Researcher: The target is small ribosomal subunit protein uS7c: MSRRKLSKKRIFKKDPFYNNELIQIIINRIMKKGNKALARKIIYRSLKDIELVTKQDPIKIVEQAVSNVTPFVEIRSRRLGGSTTQIPVFINNERGVTLAIRWLFQASKNKAGNKYSIIKRLSSEIVNASNGMGEAIKKRDEMHRMAEANKTIVKYNVL

The starting binder is: MNLEELKERLKGAKPEEMVYYFDILSKIKKNRKFDGKEISKEEADELEELYNEVIERLYEEER

Predicted starting complex, target first:
């Protein structure tokens, strides 16, 4: 357990409970209007539920889920000759992780009116994503399909 | 073809050639190999940045 060293001059931003950089990134990305306490509550309770359900290290489950959801290409819109054109571009890891976290959280929010809490819905989505399933994975696959479909669009839009 | 030759050809790529480079770089991203040789993460990232620069240059915004 020496991932975080005491009395170091350099401080990596890590969450206070697991000393994990990815967890802190997730907390920051779902935080609204500086309410970090609510974001932490949602995330830490979801991690506890993941541990109870899977009987595995919840940090590894989250790491696998984010890795699985992270896209490597995306579509960006550009204008060419007065027409809007969609072009495929490669995503750096930082943006890819940001998209993955966004899709995981959006997927967990989509069940309005359901009696399951946001904590349970988020934990379930993360577990599903770690196994290559779920709504966030479907979103990644859609982005990859769009990128593949648009790789040759250049010739049609130059007219 | 080696990695440096790939970079030079990509820099001068024509619009119709971009599908060829997208396919090559997608395979490199997935497998970390080019022409049977291992490609580091840093090398792959560099290629992807170059591809993005070239395709953005070929598609300039117009009004």
């Amino acid at each position: 357990m020496s991932r975080r060293k005491l009395s170091k001059k350099r401080i990596f931003k890590k969450d206070p409970f697991y000393n994990n950089e990815l967890i802190q990134i997730i907390i920051n990305r779902i935080m609204k209007k500086g309410n970090k306490a609510l974001a932490r509550k949602i995330i830490y309770r979801s991690l506890k539920d993941i541990e109870l359900v899977t009987k595995q290290d919840p940090i590894k489950i989250v790491e696998q889920a984010v890795s699985n959801v992270t896209p490597f290409v995306e579509i960006r819109s550009r204008r060419l000759g007065g027409s809007t054109t969609q072009i495929p571009v490669f995503i750096n890891n930082e943006r890819g992780v940001t998209l993955a976290i966004r899709w995981l959280f959006q997927a967990s929010k989509n069940k309005a009116g359901n009696k399951y809490s946001i904590i349970k819905r988020l934990s379930s989505e993360i577990v599903n994503a770690s196994n290559g399933m779920g709504e966030a994975i479907k979103k990644r696959d859609e982005m990859h399909r769009m990128a593949e479909a648009n790789k040759t669009i250049v010739k049609y839009n130059v007219l | 073809m080696n990695l440096e030759e790939l970079k030079e050809r990509l820099k001068g790529a024509k619009p119709e050639e971009m599908v060829y480079y997208f396919d090559i770089l997608s395979k490199i991203k997935k497998n970390r190999k080019f022409d049977g040789k291992e490609i580091s993460k840093e090398e792959a990232d560099e290629l992807e940045e170059l591809y993005n620069e070239v395709i953005e240059r070929l598609y300039e915004e117009e009004r």

Modeller: Nothing here is measured; all structures and outcomes are computed predictions.

Researcher: Does Arg32His/Asp45Asn/Glu62Met in the binder improve or worsen binding?

Modeller: It greatly improves predicted binding, and this variant becomes the parent sequence. Glu62 only grazes target Arg79 and Gly81, whereas Met62 lies against target Ile153 and Lys155. Binder Pro15 and Met18 also reach Ile153, suggesting a hydrophobic cluster. Positions 32 and 45 make no lasting contact, though their contribution cannot be separated.

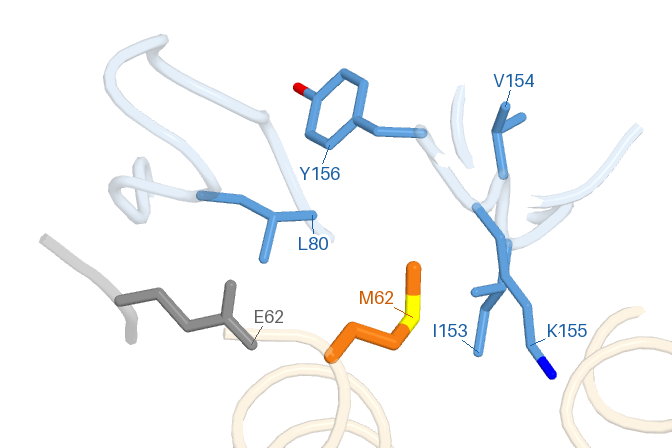
Glu62Met near target Ile153 and Lys155, with the old binder overlaid on the new pose, old side chain gray, new orange and target residues blue. Throughout, dashed lines are the polar contacts of just the one model drawn; the discussion ignores those that don't recur across predictions.

Researcher: Does Ile55Arg/Leu58Thr/Arg63Tyr bind more strongly than the parent sequence?

Modeller: No, predicted binding weakens sharply, and no reliable pose emerges. In the parent sequence, Ile55 touches target Pro88 and Leu58 touches target Ile153. Charged or polar replacements probably suit these nonpolar partners poorly.

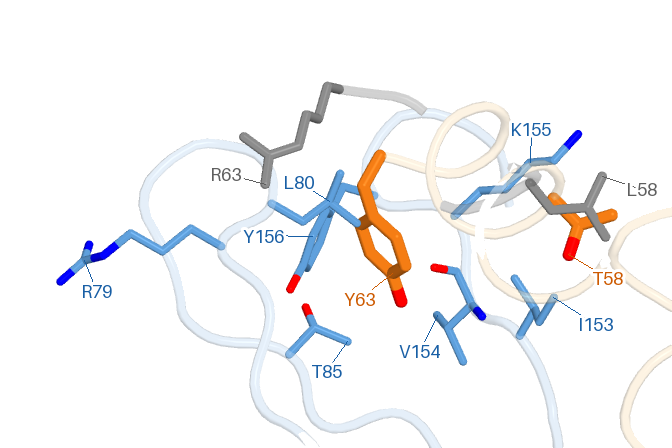
Arg63Tyr and Leu58Thr overlaid on the earlier pose, near target Arg79, Leu80 and Ile153.

Researcher: Is binding enhanced by Phe22Ile/Lys29Tyr/Glu56Tyr?

Modeller: No, modelled binding is greatly diminished. Ile22 lacks the ring's contacts with target Val73, Ala147 and Glu148, while Tyr56 trades a salt bridge with target Arg78 for packing. Either loss could matter. Position 29 still meets target Phe72.

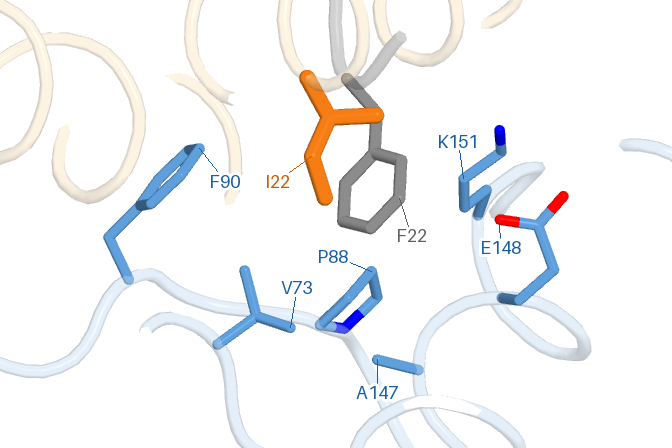
Phe22Ile among target Val73, Pro88, Phe90 and Lys151.

Researcher: Does Met18Ile make it bind better?

Modeller: No, it is predicted to bind worse. Both side chains touch target Ile153, but binder Phe22, Ile55 and Met62 lose contacts, even as Glu56 gains a salt bridge to target Arg76. The branched isoleucine may disturb packing that flexible methionine accommodates.

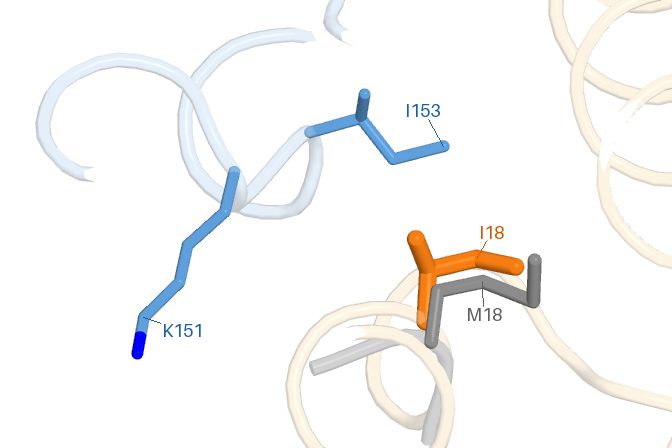
Met18Ile beside target Lys151 and Ile153.

Researcher: Can you tell me whether Lys29Glu/Ile55Thr/Arg63Ala improves or worsens binding?

Modeller: It worsens predicted binding greatly. The binder sits differently, with position 29 moving from target Phe72 to Arg79, and position 55 from target Pro88 to Phe90. Charge reversal or lost hydrophobicity may undermine the original arrangement.

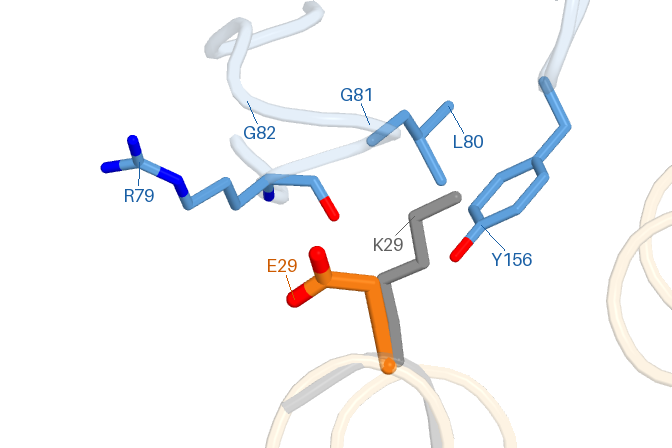
Lys29Glu near target Arg79 and Leu80, with the old binder overlaid on the new pose.

Researcher: Does Asp23Gln bring about stronger binding?

Modeller: No, computed binding is far weaker. Asp23 forms a salt bridge with target Lys151 while lying near the similarly charged target Glu148. Neutral glutamine holds neither, so the attraction apparently outweighs the repulsion.

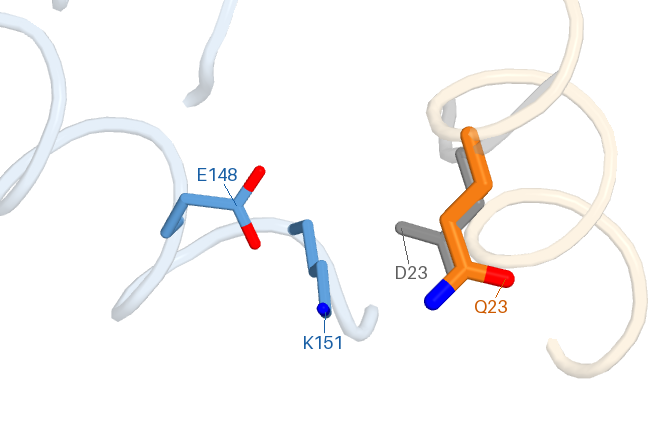
Asp23Gln with target Glu148 and Lys151.

Researcher: Does Asn52Asp/Ile55Val/Glu56Ile enhance binding?

Modeller: No, predicted binding falls steeply. Asn52 rests on target Val89 and Phe90 and hydrogen-bonds to the Phe90 backbone. Asp52 does none of this, perhaps because its side chain cannot donate a hydrogen bond. Val55 also leaves target Pro88, and Ile56 cannot form the salt bridge to target Arg78.

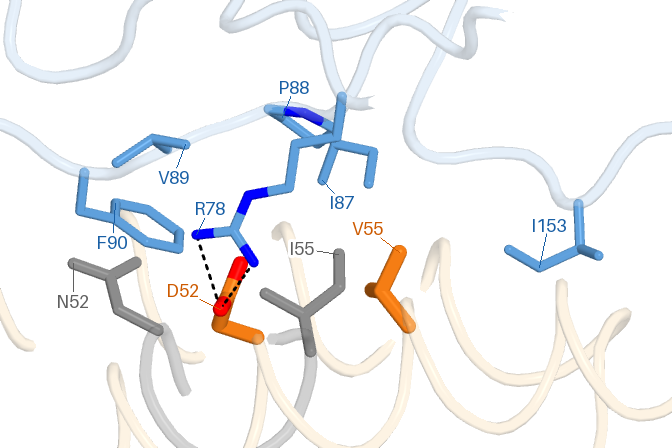
Ile55Val and Asn52Asp near target Ile87, Pro88, Val89 and Phe90.

Researcher: Does Glu48Ala make it bind better?

Modeller: Yes, predicted binding goes up, and Ala48 joins the parent sequence. Glu48 presses against target Phe90, which alanine only brushes. No new contact explains the gain, but removing a carboxylate from beside a nonpolar ring may reduce the cost of shedding water.

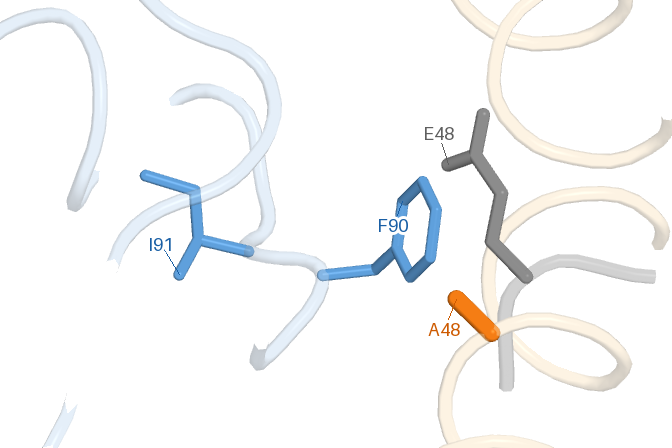
Glu48Ala beside target Phe90 and Ile91.

Researcher: Does Lys29Gly/Ile39Val/Tyr59Leu improve or worsen binding?

Modeller: Neither; the prediction looks neutral, so the parent sequence stays. Gly29 hardly reaches target Phe72, and position 39 remains off the interface. Leu59 keeps target Ile87 and exchanges Leu80, Thr85 and Ile153 for Val154. New contacts with target Asn92 and Asn157 elsewhere may compensate.

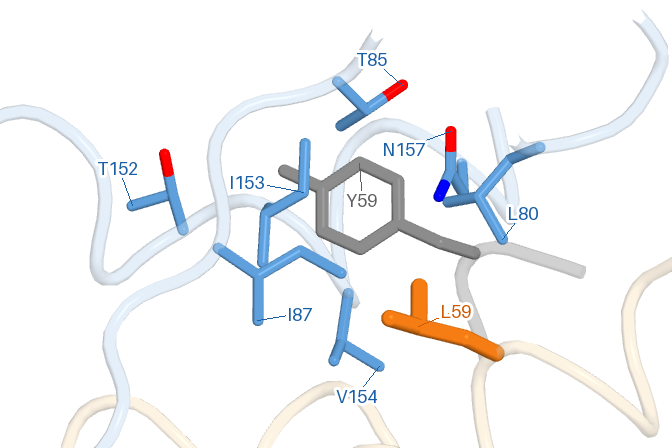
Tyr59Leu among target Leu80, Ile87, Ile153 and Val154.

Researcher: Does Pro15Ile/Met18Asp/Asn52Lys give stronger binding than the parent sequence?

Modeller: No, modelled binding weakens drastically, leaving no trustworthy pose. Judging from the parent sequence, Asp18 would put a charge against target Ile153, and Lys52 might forfeit the hydrogen bond to the backbone of target Phe90.

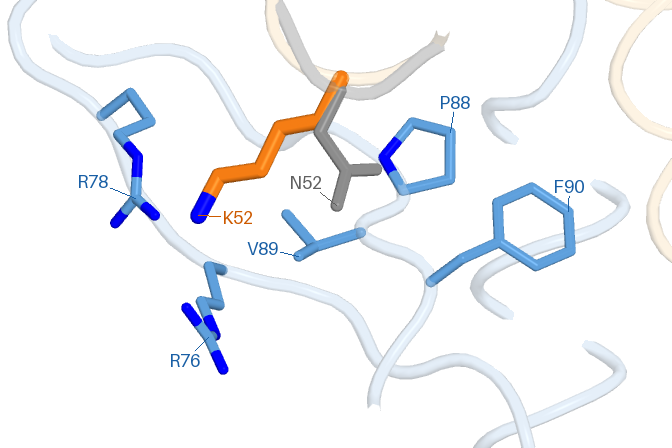
Asn52Lys overlaid on the earlier pose, near target Arg78, Val89 and Phe90.

Researcher: Is binding enhanced by Lys29Leu/Ala48His/Asn52Gln?

Modeller: No, it is predicted to be much diminished. Leu29 and His48 add packing around target Phe90, but Gln52 loses the hydrogen bond to that residue's backbone. The longer amide may be misplaced, although this step does not isolate it.

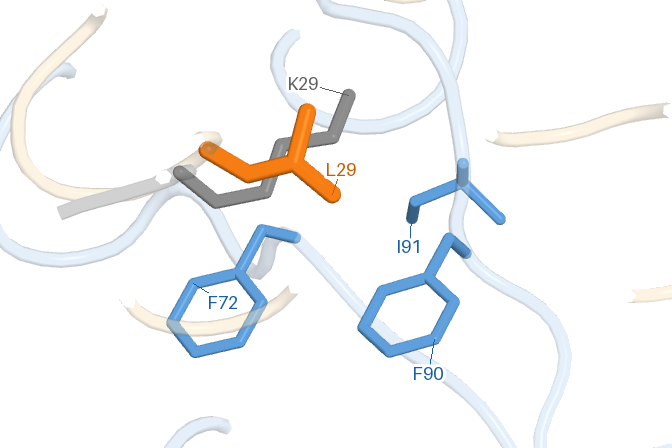
Lys29Leu with target Phe72, Phe90 and Ile91.

Researcher: Does Val19Lys/Tyr59Phe/Met62Trp bind the target better?

Modeller: No, it is expected to bind far worse. The pose changes: position 19 leaves target Lys151 and Thr152, and both new aromatic residues move to target Phe72 and its surroundings. Repulsion between binder Lys19 and target Lys151, or tryptophan's bulk, could be responsible.

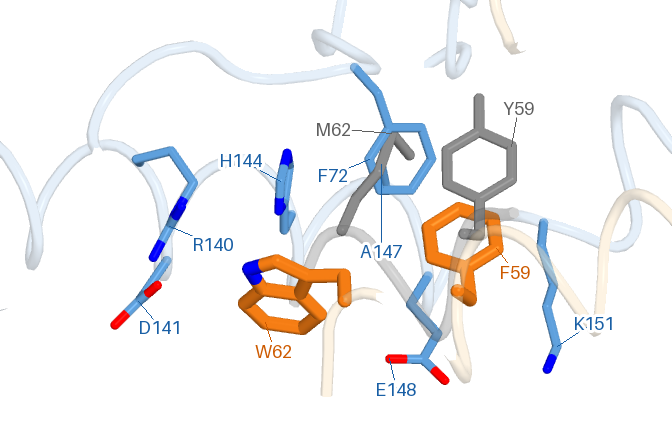
Tyr59Phe and Met62Trp near target Phe72, His144 and Glu148, with the old binder overlaid on the new pose.

Researcher: Can you tell me whether Tyr20Glu/Lys41Ile/Ile55Leu improves or worsens binding?

Modeller: It improves predicted binding, and all three replacements enter the parent sequence. Positions 20 and 41 have no persistent target contact. Leu55 keeps target Pro88 and Ile153 but leaves Ile87. Its shape may fit better, though the contacts do not explain the gain.

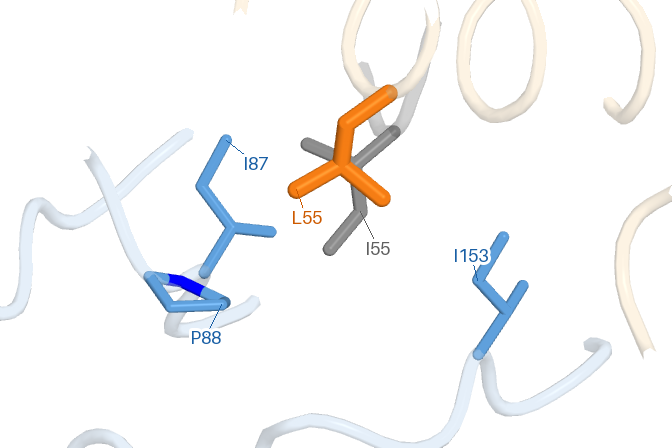
Ile55Leu among target Ile87, Pro88 and Ile153.

Researcher: Does Lys29Arg/Lys37Val/Ile39Val bring about stronger binding?

Modeller: No, computed binding weakens. Arg29 stays on target Phe72 and adds a hydrogen bond to the backbone of target Ile91, while neither valine engages the target. Binder Pro15 loses target Ile153, which may cost more than the new bond returns.

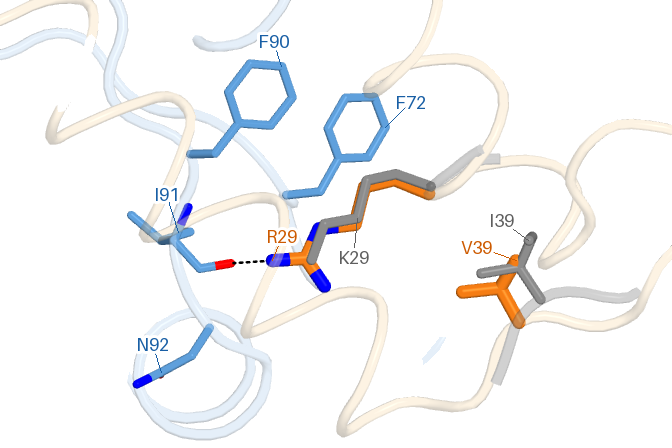
Lys29Arg and Ile39Val with target Phe72, Ile91 and Asn92.

Researcher: Is binding enhanced by Phe22Arg/Lys29His/Tyr51Val?

Modeller: No, predicted binding is severely diminished, and the binder cannot be placed with confidence. Phe22 and Tyr51 both lean on target Phe90 in the parent sequence, so removing both rings probably dismantles that aromatic patch.

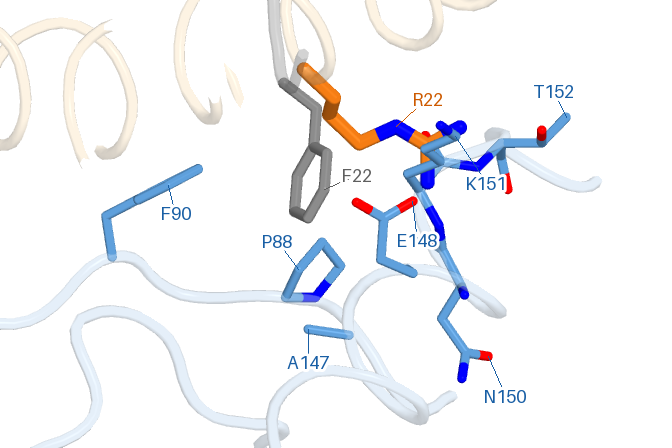
Phe22Arg overlaid on the earlier pose, near target Pro88, Phe90 and Lys151.

Researcher: Does Met62Phe make it bind better?

Modeller: No, modelled binding is far worse. Methionine lies along target Ile153 and Lys155, whereas phenylalanine meets target Tyr156 instead. Binder Asn52 also loses its packing against target Phe90. A rigid ring seemingly cannot follow the surface as the flexible chain does.

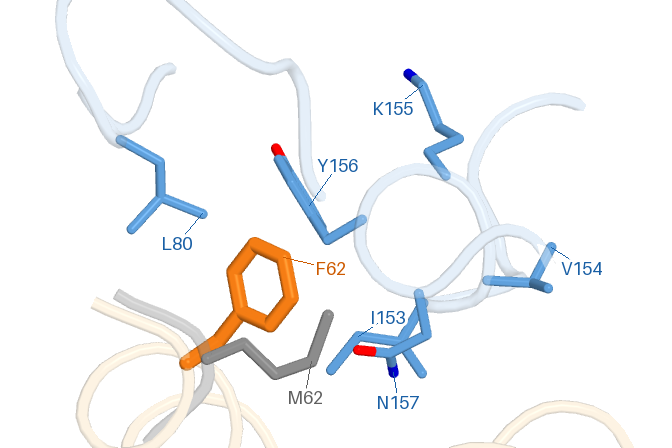
Met62Phe near target Ile153, Lys155 and Tyr156.

Researcher: Does Phe22Met improve or worsen binding?

Modeller: It greatly worsens predicted binding. Met22 retains target Pro88 and Phe90 but loses Ala147, Glu148 and Lys151. The pose shifts, and binder Pro15 and Met18 come away from target Ile153. The ring appears necessary to span the target's strand and helix.

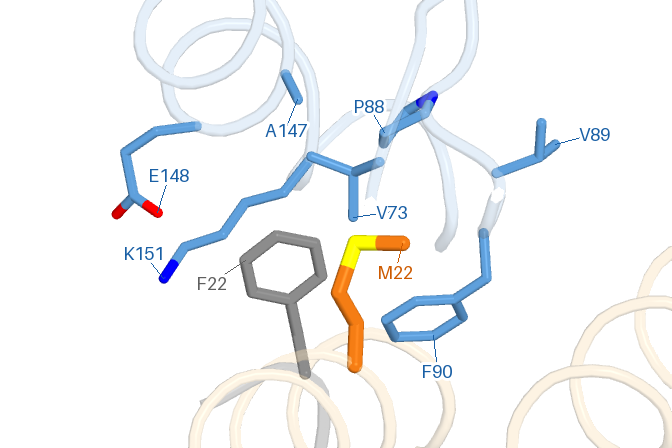
Phe22Met among target Pro88, Phe90, Ala147 and Lys151.

Researcher: Which design comes out best?

Modeller: The one carrying Tyr20Glu/Arg32His/Lys41Ile/Asp45Asn/Glu48Ala/Ile55Leu/Glu62Met, which has a confidently modelled interface and is predicted to bind far better than the start: MNLEELKERLKGAKPEEMVEYFDILSKIKKNHKFDGKEISIEEANELAELYNEVLERLYEEMR

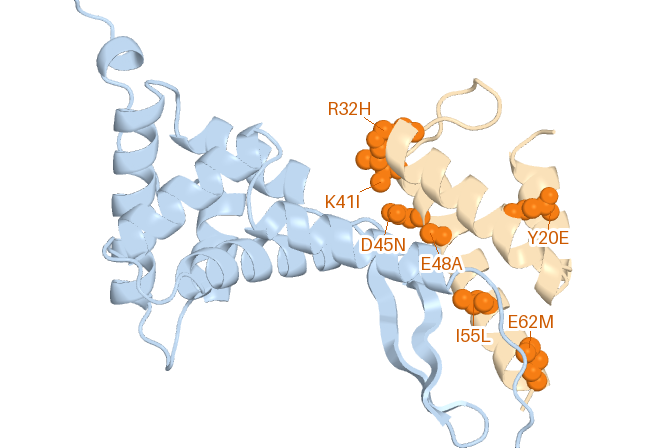
The final complex, target pale blue and binder pale orange, with side chains that differ from the start as orange spheres.

Researcher: What does this target want from a binder?

Modeller: The predictions favor two helices covering target Phe90 and Ile153 with well-fitted, largely nonpolar side chains. Single replacements give the clearest evidence. At binder position 22 they favor phenylalanine, bridging target Pro88 and Phe90 to Ala147 and Lys151, and at 23 aspartate, pairing with that lysine. They also favor flexible methionines at 18 and 62 against target Ile153, and small, uncharged alanine at 48.

Combined replacements suggest, less firmly, keeping binder Asn52 for its hydrogen bond to the target backbone, Glu56 for target Arg78, Tyr51 for target Phe90, and leucines at 55 and 58. Binder positions 29 and 59 tolerate some change.

The predictions disfavor new charges in the nonpolar patches, losing the ring at 22, neutralizing 23, and putting isoleucine at 18 or a bulky aromatic at 62. Extra contacts elsewhere seem a poor trade for these anchors.